The binder covers a surface of the bacterial thiamine biosynthesis protein ThiS that is built from β-strands and their neighbouring loops. Valine, methionine and isoleucine side chains make much of it hydrophobic, with glutamate and arginine alongside.

Target sequence: MELMTIVANGQPWHVPRESTIADFLGQLALTPGRVVAMLDGVIVPRERFAETRLREGCRLELVTMVGGG

Starting minibinder, 76 residues: MRYSTRRERRLFERVLRQHPRIERRFLADRENAYRVYGFPVPPSPDDRATAFDLVRRKYRRQVNRIRRRQGLPPLR

Folding the sequences together gives this model.
């Protein structure tokens, strides 16, 4: 499987090519319903996480919601 | 994934108040986050903190460039 590098929350991550935001959240074991995301300065609604592909060198910002019990 | 502290938010907001064009864009992006994620009106304190932490990351480099010119440490 071929990997690419993204920058998530300021840190490099090696992820499979063709990874979506949803794939990345699964790699991190994060629940999508508790995450808000911005890709290259554009806020991404949760219903689009599965269709939103990451690219080499992209900047992804993720925040998990507080009080997420 | 770490939320900013209240002190970090206040320091960040101080830079925004000094730079009205950046502040306007920041506030617009924050309102957009509220809309996209369906936060209540008015948003809860937790929803405001979530939106703040998401949007501030877009502006972090600009804010830290300003702070560096002032001799201040970067905000995370």
């Amino acid at each position: 499987m071929e990997l690419m590098t993204i920058v998530a929350n300021g840190q490099p991550w090696h992820v499979p090519r063709e990874s979506t935001i949803a794939d990345f959240l699964g790699q991190l074991a994060l629940t999508p319903g508790r995450v808000v995301a911005m890709l290259d300065g554009v806020i991404v609604p949760r219903e689009r996480f599965a269709e939103t592909r990451l690219r080499e060198g992209c900047r992804l910002e993720l925040v998990t919601m507080v009080g997420g019990g | 994934m770490r939320y900013s502290t209240r002190r970090e938010r206040r320091l960040f907001e101080r830079v925004l108040r000094q730079h009205p064009r950046i502040e306007r864009r920041f506030l617009a992006d924050r309102e957009n986050a509220y809309r996209v994620y369906g936060f209540p009106v008015p948003p809860s304190p937790d929803d405001r903190a979530t939106a703040f932490d998401l949007v501030r990351r877009k502006y972090r480099r600009q804010v830290n460039r300003i702070r560096r010119r002032q001799g201040l440490p970067p905000l995370r």

The binder's helix 3 lies across the target's strand residues Val36, Met38, Glu61 and Val63. Helix 2 meets the target loop carrying Ile43 and Pro45, and the binder's N-terminal loop reaches target Leu62 to Thr64. All structures and outcomes here come from comparing computed models, not from measurements. Each trial alters the current lead, initially the starting binder.

## Trial 1: Asp29→Tyr

Asp29→Tyr is predicted to bind far more weakly. Asp29, in helix 2, only grazes target Ile43, and the variant cannot be placed reliably on the target. So slight a contact does not explain so large a loss.

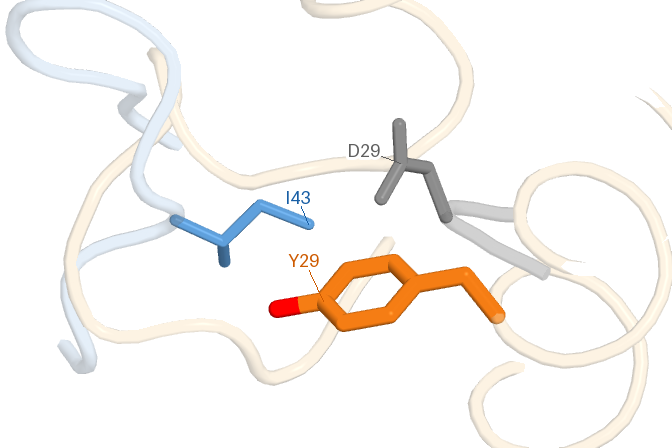
Asp29→Tyr overlaid on the earlier pose near target Ile43, with the old side chain gray, the new one orange and target residues blue. Here and below, any dashes link polar atoms that lie close in one sampled model; some don't hold up in repeat predictions, and the text doesn't count them.

## Trial 2: Thr50→Met

Thr50→Met is inferior by the score. In helix 3, threonine rests against target Val36, while methionine also reaches target Val63 and Met65. More contact need not mean a better fit, perhaps because a long, flexible side chain is costly to hold still.

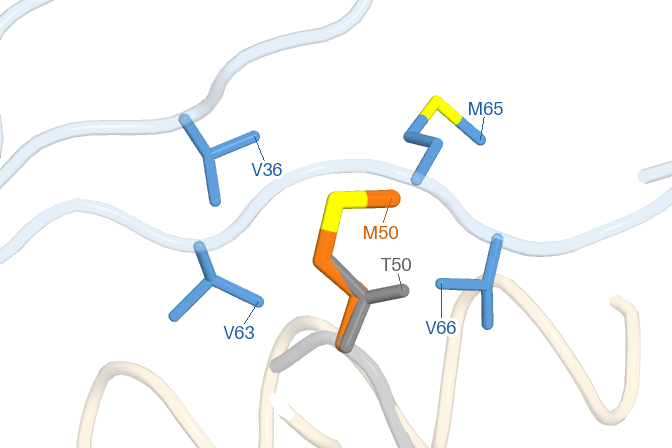
Thr50→Met with target Val36, Val63 and Met65.

## Trial 3: Tyr3→Phe + Ala33→Val

Tyr3→Phe + Ala33→Val comes out ahead in the prediction and becomes the current lead. In the N-terminal loop, Phe3 still lies against target Val63 but gives up tyrosine's hydrogen bond to the backbone of target Thr64. In helix 2, Val33 packs against target Ile43, which alanine hardly reached. Better hydrophobic burial is a plausible reason, though the two contributions cannot be separated.

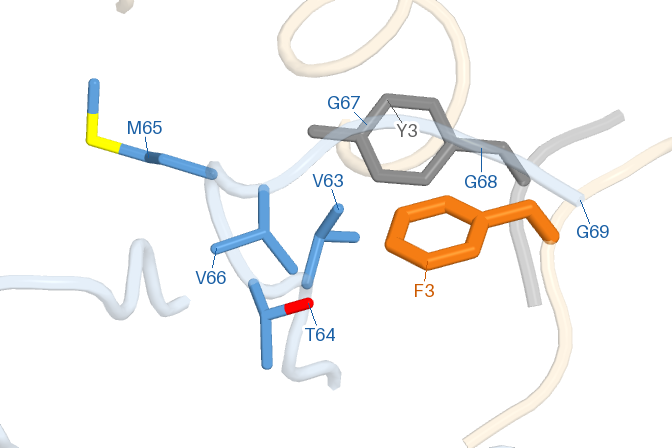
Tyr3→Phe with target Val63, Thr64 and Met65.

## Trial 4: Val33→Ile

Val33→Ile is expected to reduce affinity, so valine stays. Both side chains press on target Ile43. Isoleucine's extra carbon finds no new partner, suggesting that room here is limited.

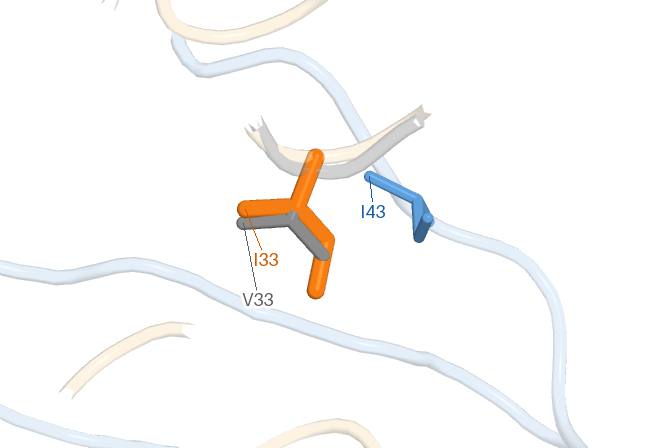
Val33→Ile beside target Ile43.

## Trial 5: Tyr37→Val + Arg60→Glu

Tyr37→Val + Arg60→Glu falls far behind in the prediction, with no dependable binding geometry. From helix 2, Tyr37 contacts target Val36, Ile43, Pro45 and Arg46 and hydrogen-bonds to the target backbone at Ala37 and Val44. Valine has neither its reach nor its hydroxyl. Arg60, in helix 3, only brushes target Gly10, so losing the tyrosine is the likelier cause, although the charge reversal may contribute.

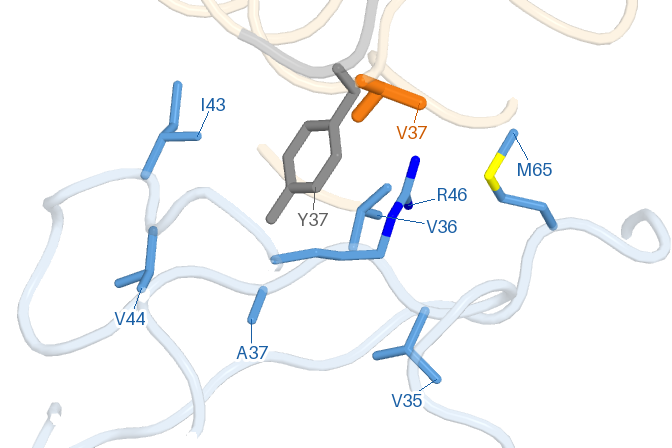
Tyr37→Val overlaid on the earlier pose, with target Val36, Ala37, Ile43, Val44 and Arg46.

## Trial 6: Leu54→Glu

Leu54→Glu is far inferior by the score, and the model no longer settles on a complex. Leu54 projects from helix 3 onto target Val36, Ala37, Met38, Glu61 and Val63. Glutamate would probably bury a charge in this mostly nonpolar patch, next to another acid.

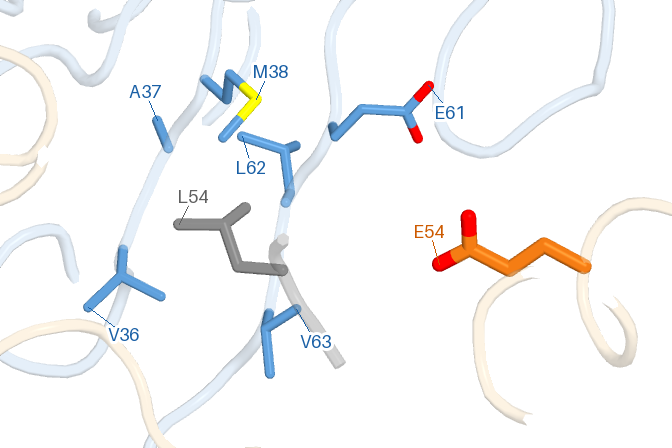
Leu54→Glu overlaid on the earlier pose, with target Val36, Met38, Glu61 and Val63.

## Trial 7: Phe3→Tyr + Lys58→Gly

With Phe3→Tyr + Lys58→Gly, predicted binding is much weaker and the binder's placement is uncertain. In the current lead, Phe3 contacts target Val63 and Lys58 lies along target Met38. Tyrosine was compatible with the starting complex, so suspicion falls on glycine, which removes a packing side chain and may loosen helix 3. It is not tested alone, however.

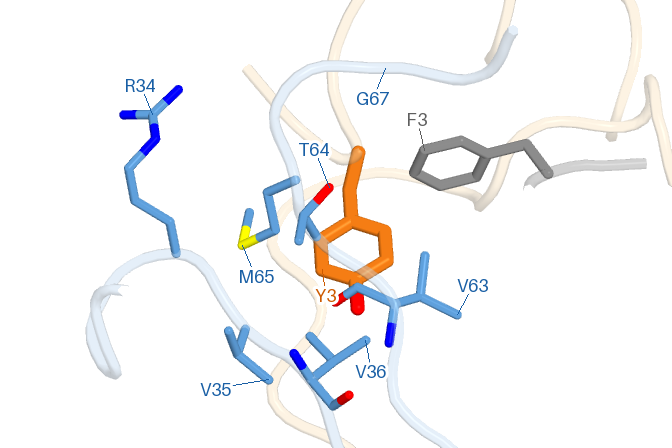
Phe3→Tyr overlaid on the earlier pose, with target Val63, Thr64 and Met65.

## Trial 8: Asp53→Glu

Asp53→Glu is about level by the score and is not kept. Either acid leans from helix 3 onto target Val63, and the longer one gains no further partner.

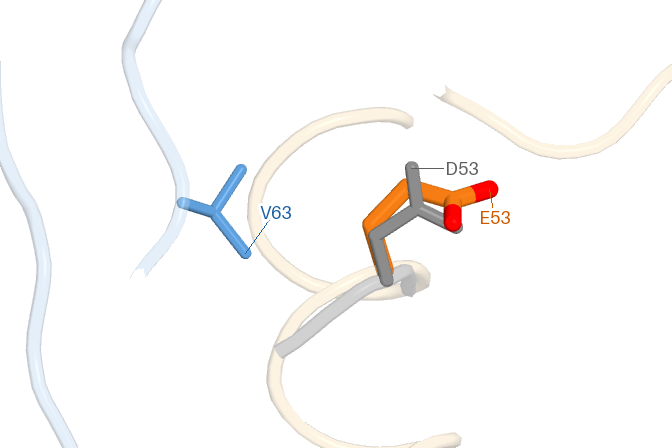
Asp53→Glu beside target Val63.

## Trial 9: Asp29→Asn + Leu54→Lys

Asp29→Asn + Leu54→Lys is expected to reduce affinity sharply, and no credible complex emerges. Asp29 scarcely meets target Ile43, whereas Leu54 is seated among target Val36, Met38 and Val63. Taken with trial 6, this suggests that the patch dislikes either charge. Yet position 29 was sensitive in trial 1 and may share the blame.

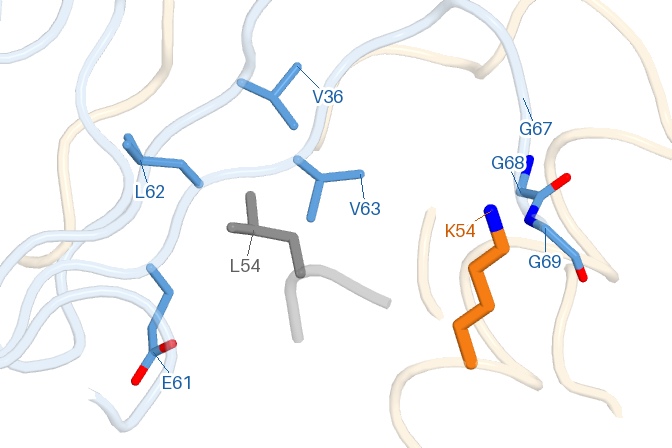
Leu54→Lys overlaid on the earlier pose, with target Val36, Glu61 and Val63.

## Trial 10: Met1→Val + Phe3→Leu

Met1→Val + Phe3→Leu leaves predicted affinity about unchanged, and the current lead stands. Met1 contacts target Leu30, Leu62 and Thr64, while valine only skims the last of these. Leu3 preserves the packing against target Val63, and binder Asn32 loses contact with target Ile43. The lost contacts appear dispensable.

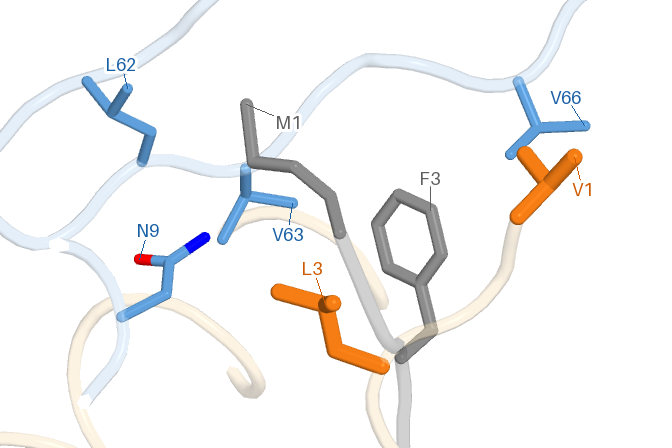
Met1→Val + Phe3→Leu near target Asn9, Leu62 and Val63, with the old binder overlaid on the new pose.

## Trial 11: Thr50→Tyr + Arg61→Trp

Thr50→Tyr + Arg61→Trp comes out far behind in the prediction, without a reliable docking position. Thr50 sits against target Val36, and Arg61, further along helix 3, is near the like charge of target Arg59. Any relief of that repulsion seems outweighed, possibly because one or both bulky rings fail to fit.

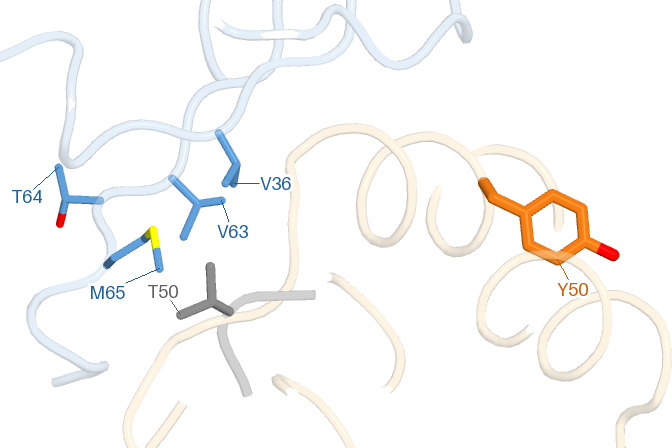
Thr50→Tyr overlaid on the earlier pose, with target Val36, Val63 and Met65.

## Trial 12: Arg57→Gly

Arg57→Gly is predicted to bind more tightly and becomes the current lead. Arg57, in helix 3, packs against target Glu61, which glycine hardly touches. Binder Arg60 now forms a salt bridge with that glutamate, and binder Arg61 gains packing against target Arg59. Glycine usually destabilizes a helix, but here removing a side chain may let its neighbours engage better.

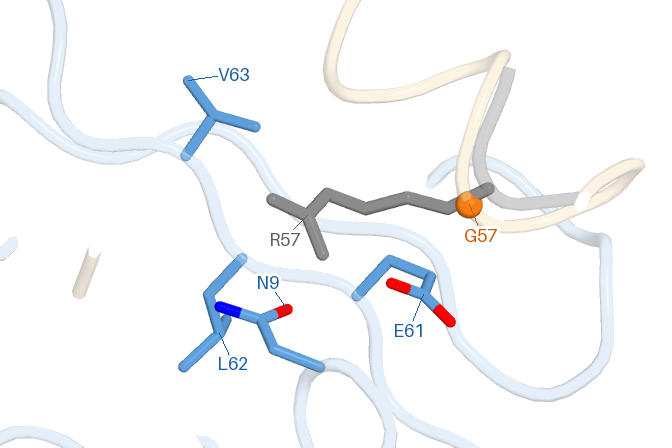
Arg57→Gly with target Asn9, Glu61 and Val63.

## Trial 13: Val33→Ala + Phe39→Tyr

By the score, Val33→Ala + Phe39→Tyr is far inferior, and its binding mode is unresolved. Val33 covers target Ile43, and Phe39, in the loop after helix 2, covers target Met65. Alanine would shrink one hydrophobic contact and tyrosine would add a polar hydroxyl near the other, so either could be responsible.

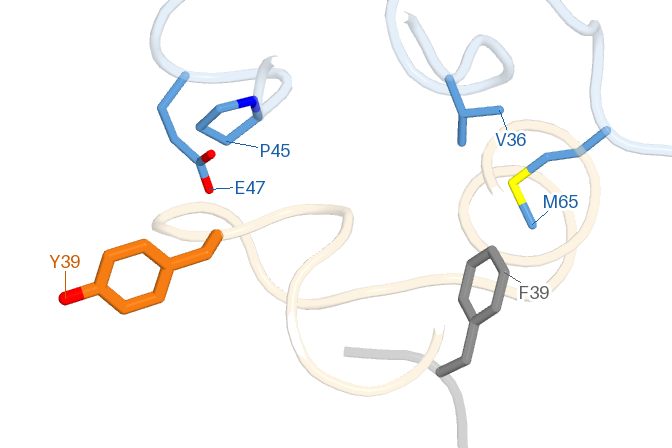
Phe39→Tyr overlaid on the earlier pose, with target Val36, Pro45 and Met65.

## Trial 14: Met1→His + Arg61→Asn

Met1→His + Arg61→Asn roughly ties in the prediction and is set aside. Met1 here touches target Asn9 and Leu62, while histidine finds no stable partner, and binder Phe3 loses a contact with target Thr64. Asn61 gives up most of the packing against target Arg59 but also removes the charge repulsion, effects that may cancel.

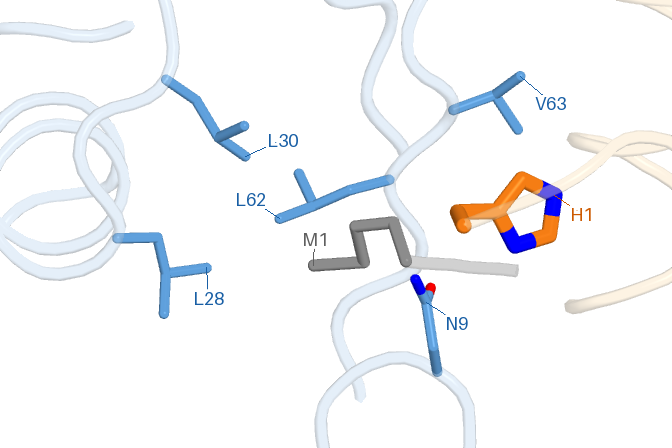
Met1→His with target Asn9, Leu30 and Leu62.

## Trial 15: Asp47→Gln + Asp53→Glu

Asp47→Gln + Asp53→Glu is expected to enhance affinity and becomes the current lead. Both helix 3 positions keep their contacts: residue 47 brushes target Met65, and residue 53 rests on target Val63. Elsewhere, binder Thr50 gains target Met65, while binder Phe3 loses target Thr64. A small shift of the helix may help, but the contacts give no clear explanation. Asp53→Glu alone was neutral in an earlier background, so the gain could reflect Gln47, the pair or the changed context.

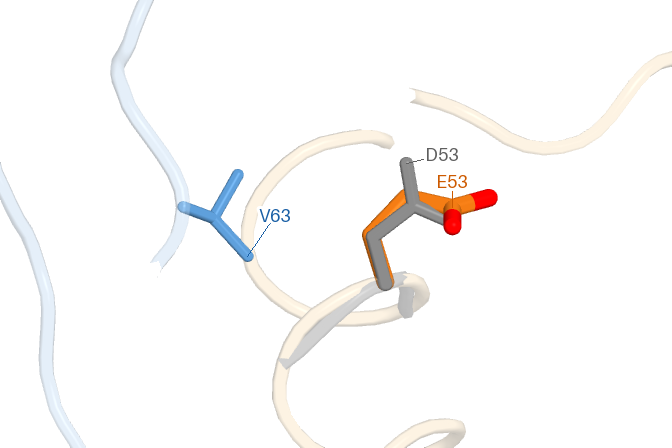
Asp53→Glu next to target Val63.

## Trial 16: Phe3→Val + Tyr37→Ile

Phe3→Val + Tyr37→Ile is predicted to bind far more weakly. Val3 no longer holds target Val63. Ile37 retains target Val36 and Ile43 but loses Pro45, Arg46 and the backbone hydrogen bonds. The losses spread: binder Val36 leaves target Pro45, binder Thr50 leaves target Val36, and binder Lys58 loses its hydrogen bond to the backbone of target Gly41. As in trial 5, hydrophobicity alone seems insufficient at position 37, though neither trial isolates it.

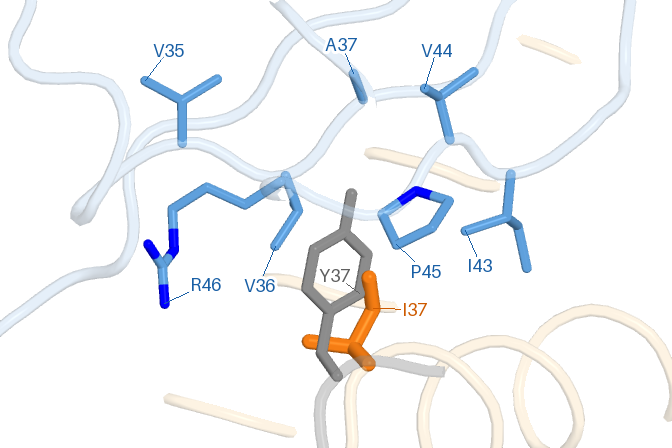
Tyr37→Ile with target Val36, Ala37, Ile43, Val44, Pro45 and Arg46.

## Trial 17: Val55→Leu + Arg60→Pro

Val55→Leu + Arg60→Pro ends up far behind in the prediction, with no trustworthy placement. Val55 makes only glancing contact with target Met38, while Arg60 pairs with target Glu61. Proline cannot form that salt bridge and probably distorts helix 3, although the larger leucine may also interfere.

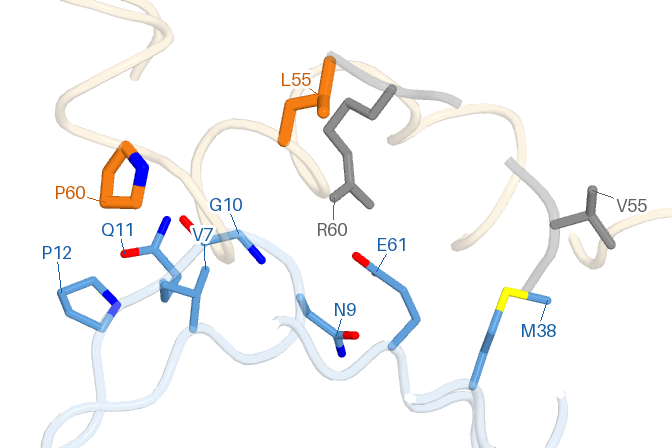
Val55→Leu + Arg60→Pro overlaid on the earlier pose, with target Gly10, Met38 and Glu61.

## What the predictions favor

The best design is that of trial 15, far superior to the start by the score and with a confidently modelled interface. It carries Tyr3→Phe + Ala33→Val + Asp47→Gln + Asp53→Glu + Arg57→Gly.

Final sequence: MRFSTRRERRLFERVLRQHPRIERRFLADRENVYRVYGFPVPPSPDQRATAFELVRGKYRRQVNRIRRRQGLPPLR

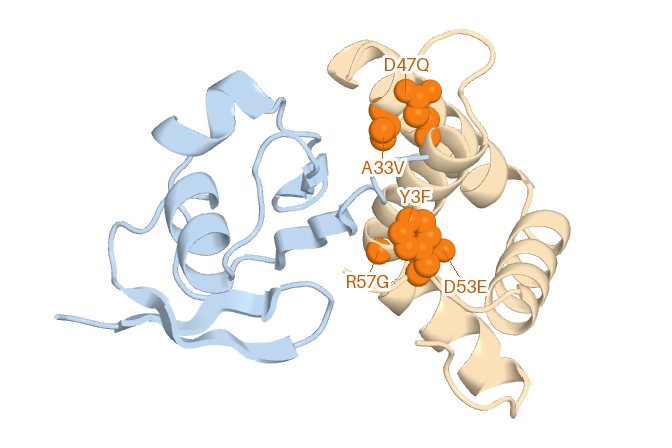
The final complex, with the target pale blue, the binder pale orange and side chains that differ from the start as orange spheres.

The predictions favor two anchors on the binder: leucine at 54, on the target's hydrophobic strands, and tyrosine at 37, which combines ring packing with hydrogen bonds to the target backbone. Around them, the preferred side chains are valine at 33 against target Ile43, phenylalanine at 39 against target Met65, a compact threonine at 50, and phenylalanine or leucine at 3 against target Val63. Further along helix 3, the favored arrangement has Lys58 on target Met38, glycine at 57, and Arg60 paired with target Glu61. Binder position 1 appears tolerant, and 53 accepts either acid.

The models argue against a charge at 54, larger side chains at 33 or 50, and aliphatic replacements at 37. They also suggest caution with glycine at 58 and proline at 60, each seen only alongside another substitution, and with replacing Asp29, which seems to matter more than its slight contact implies.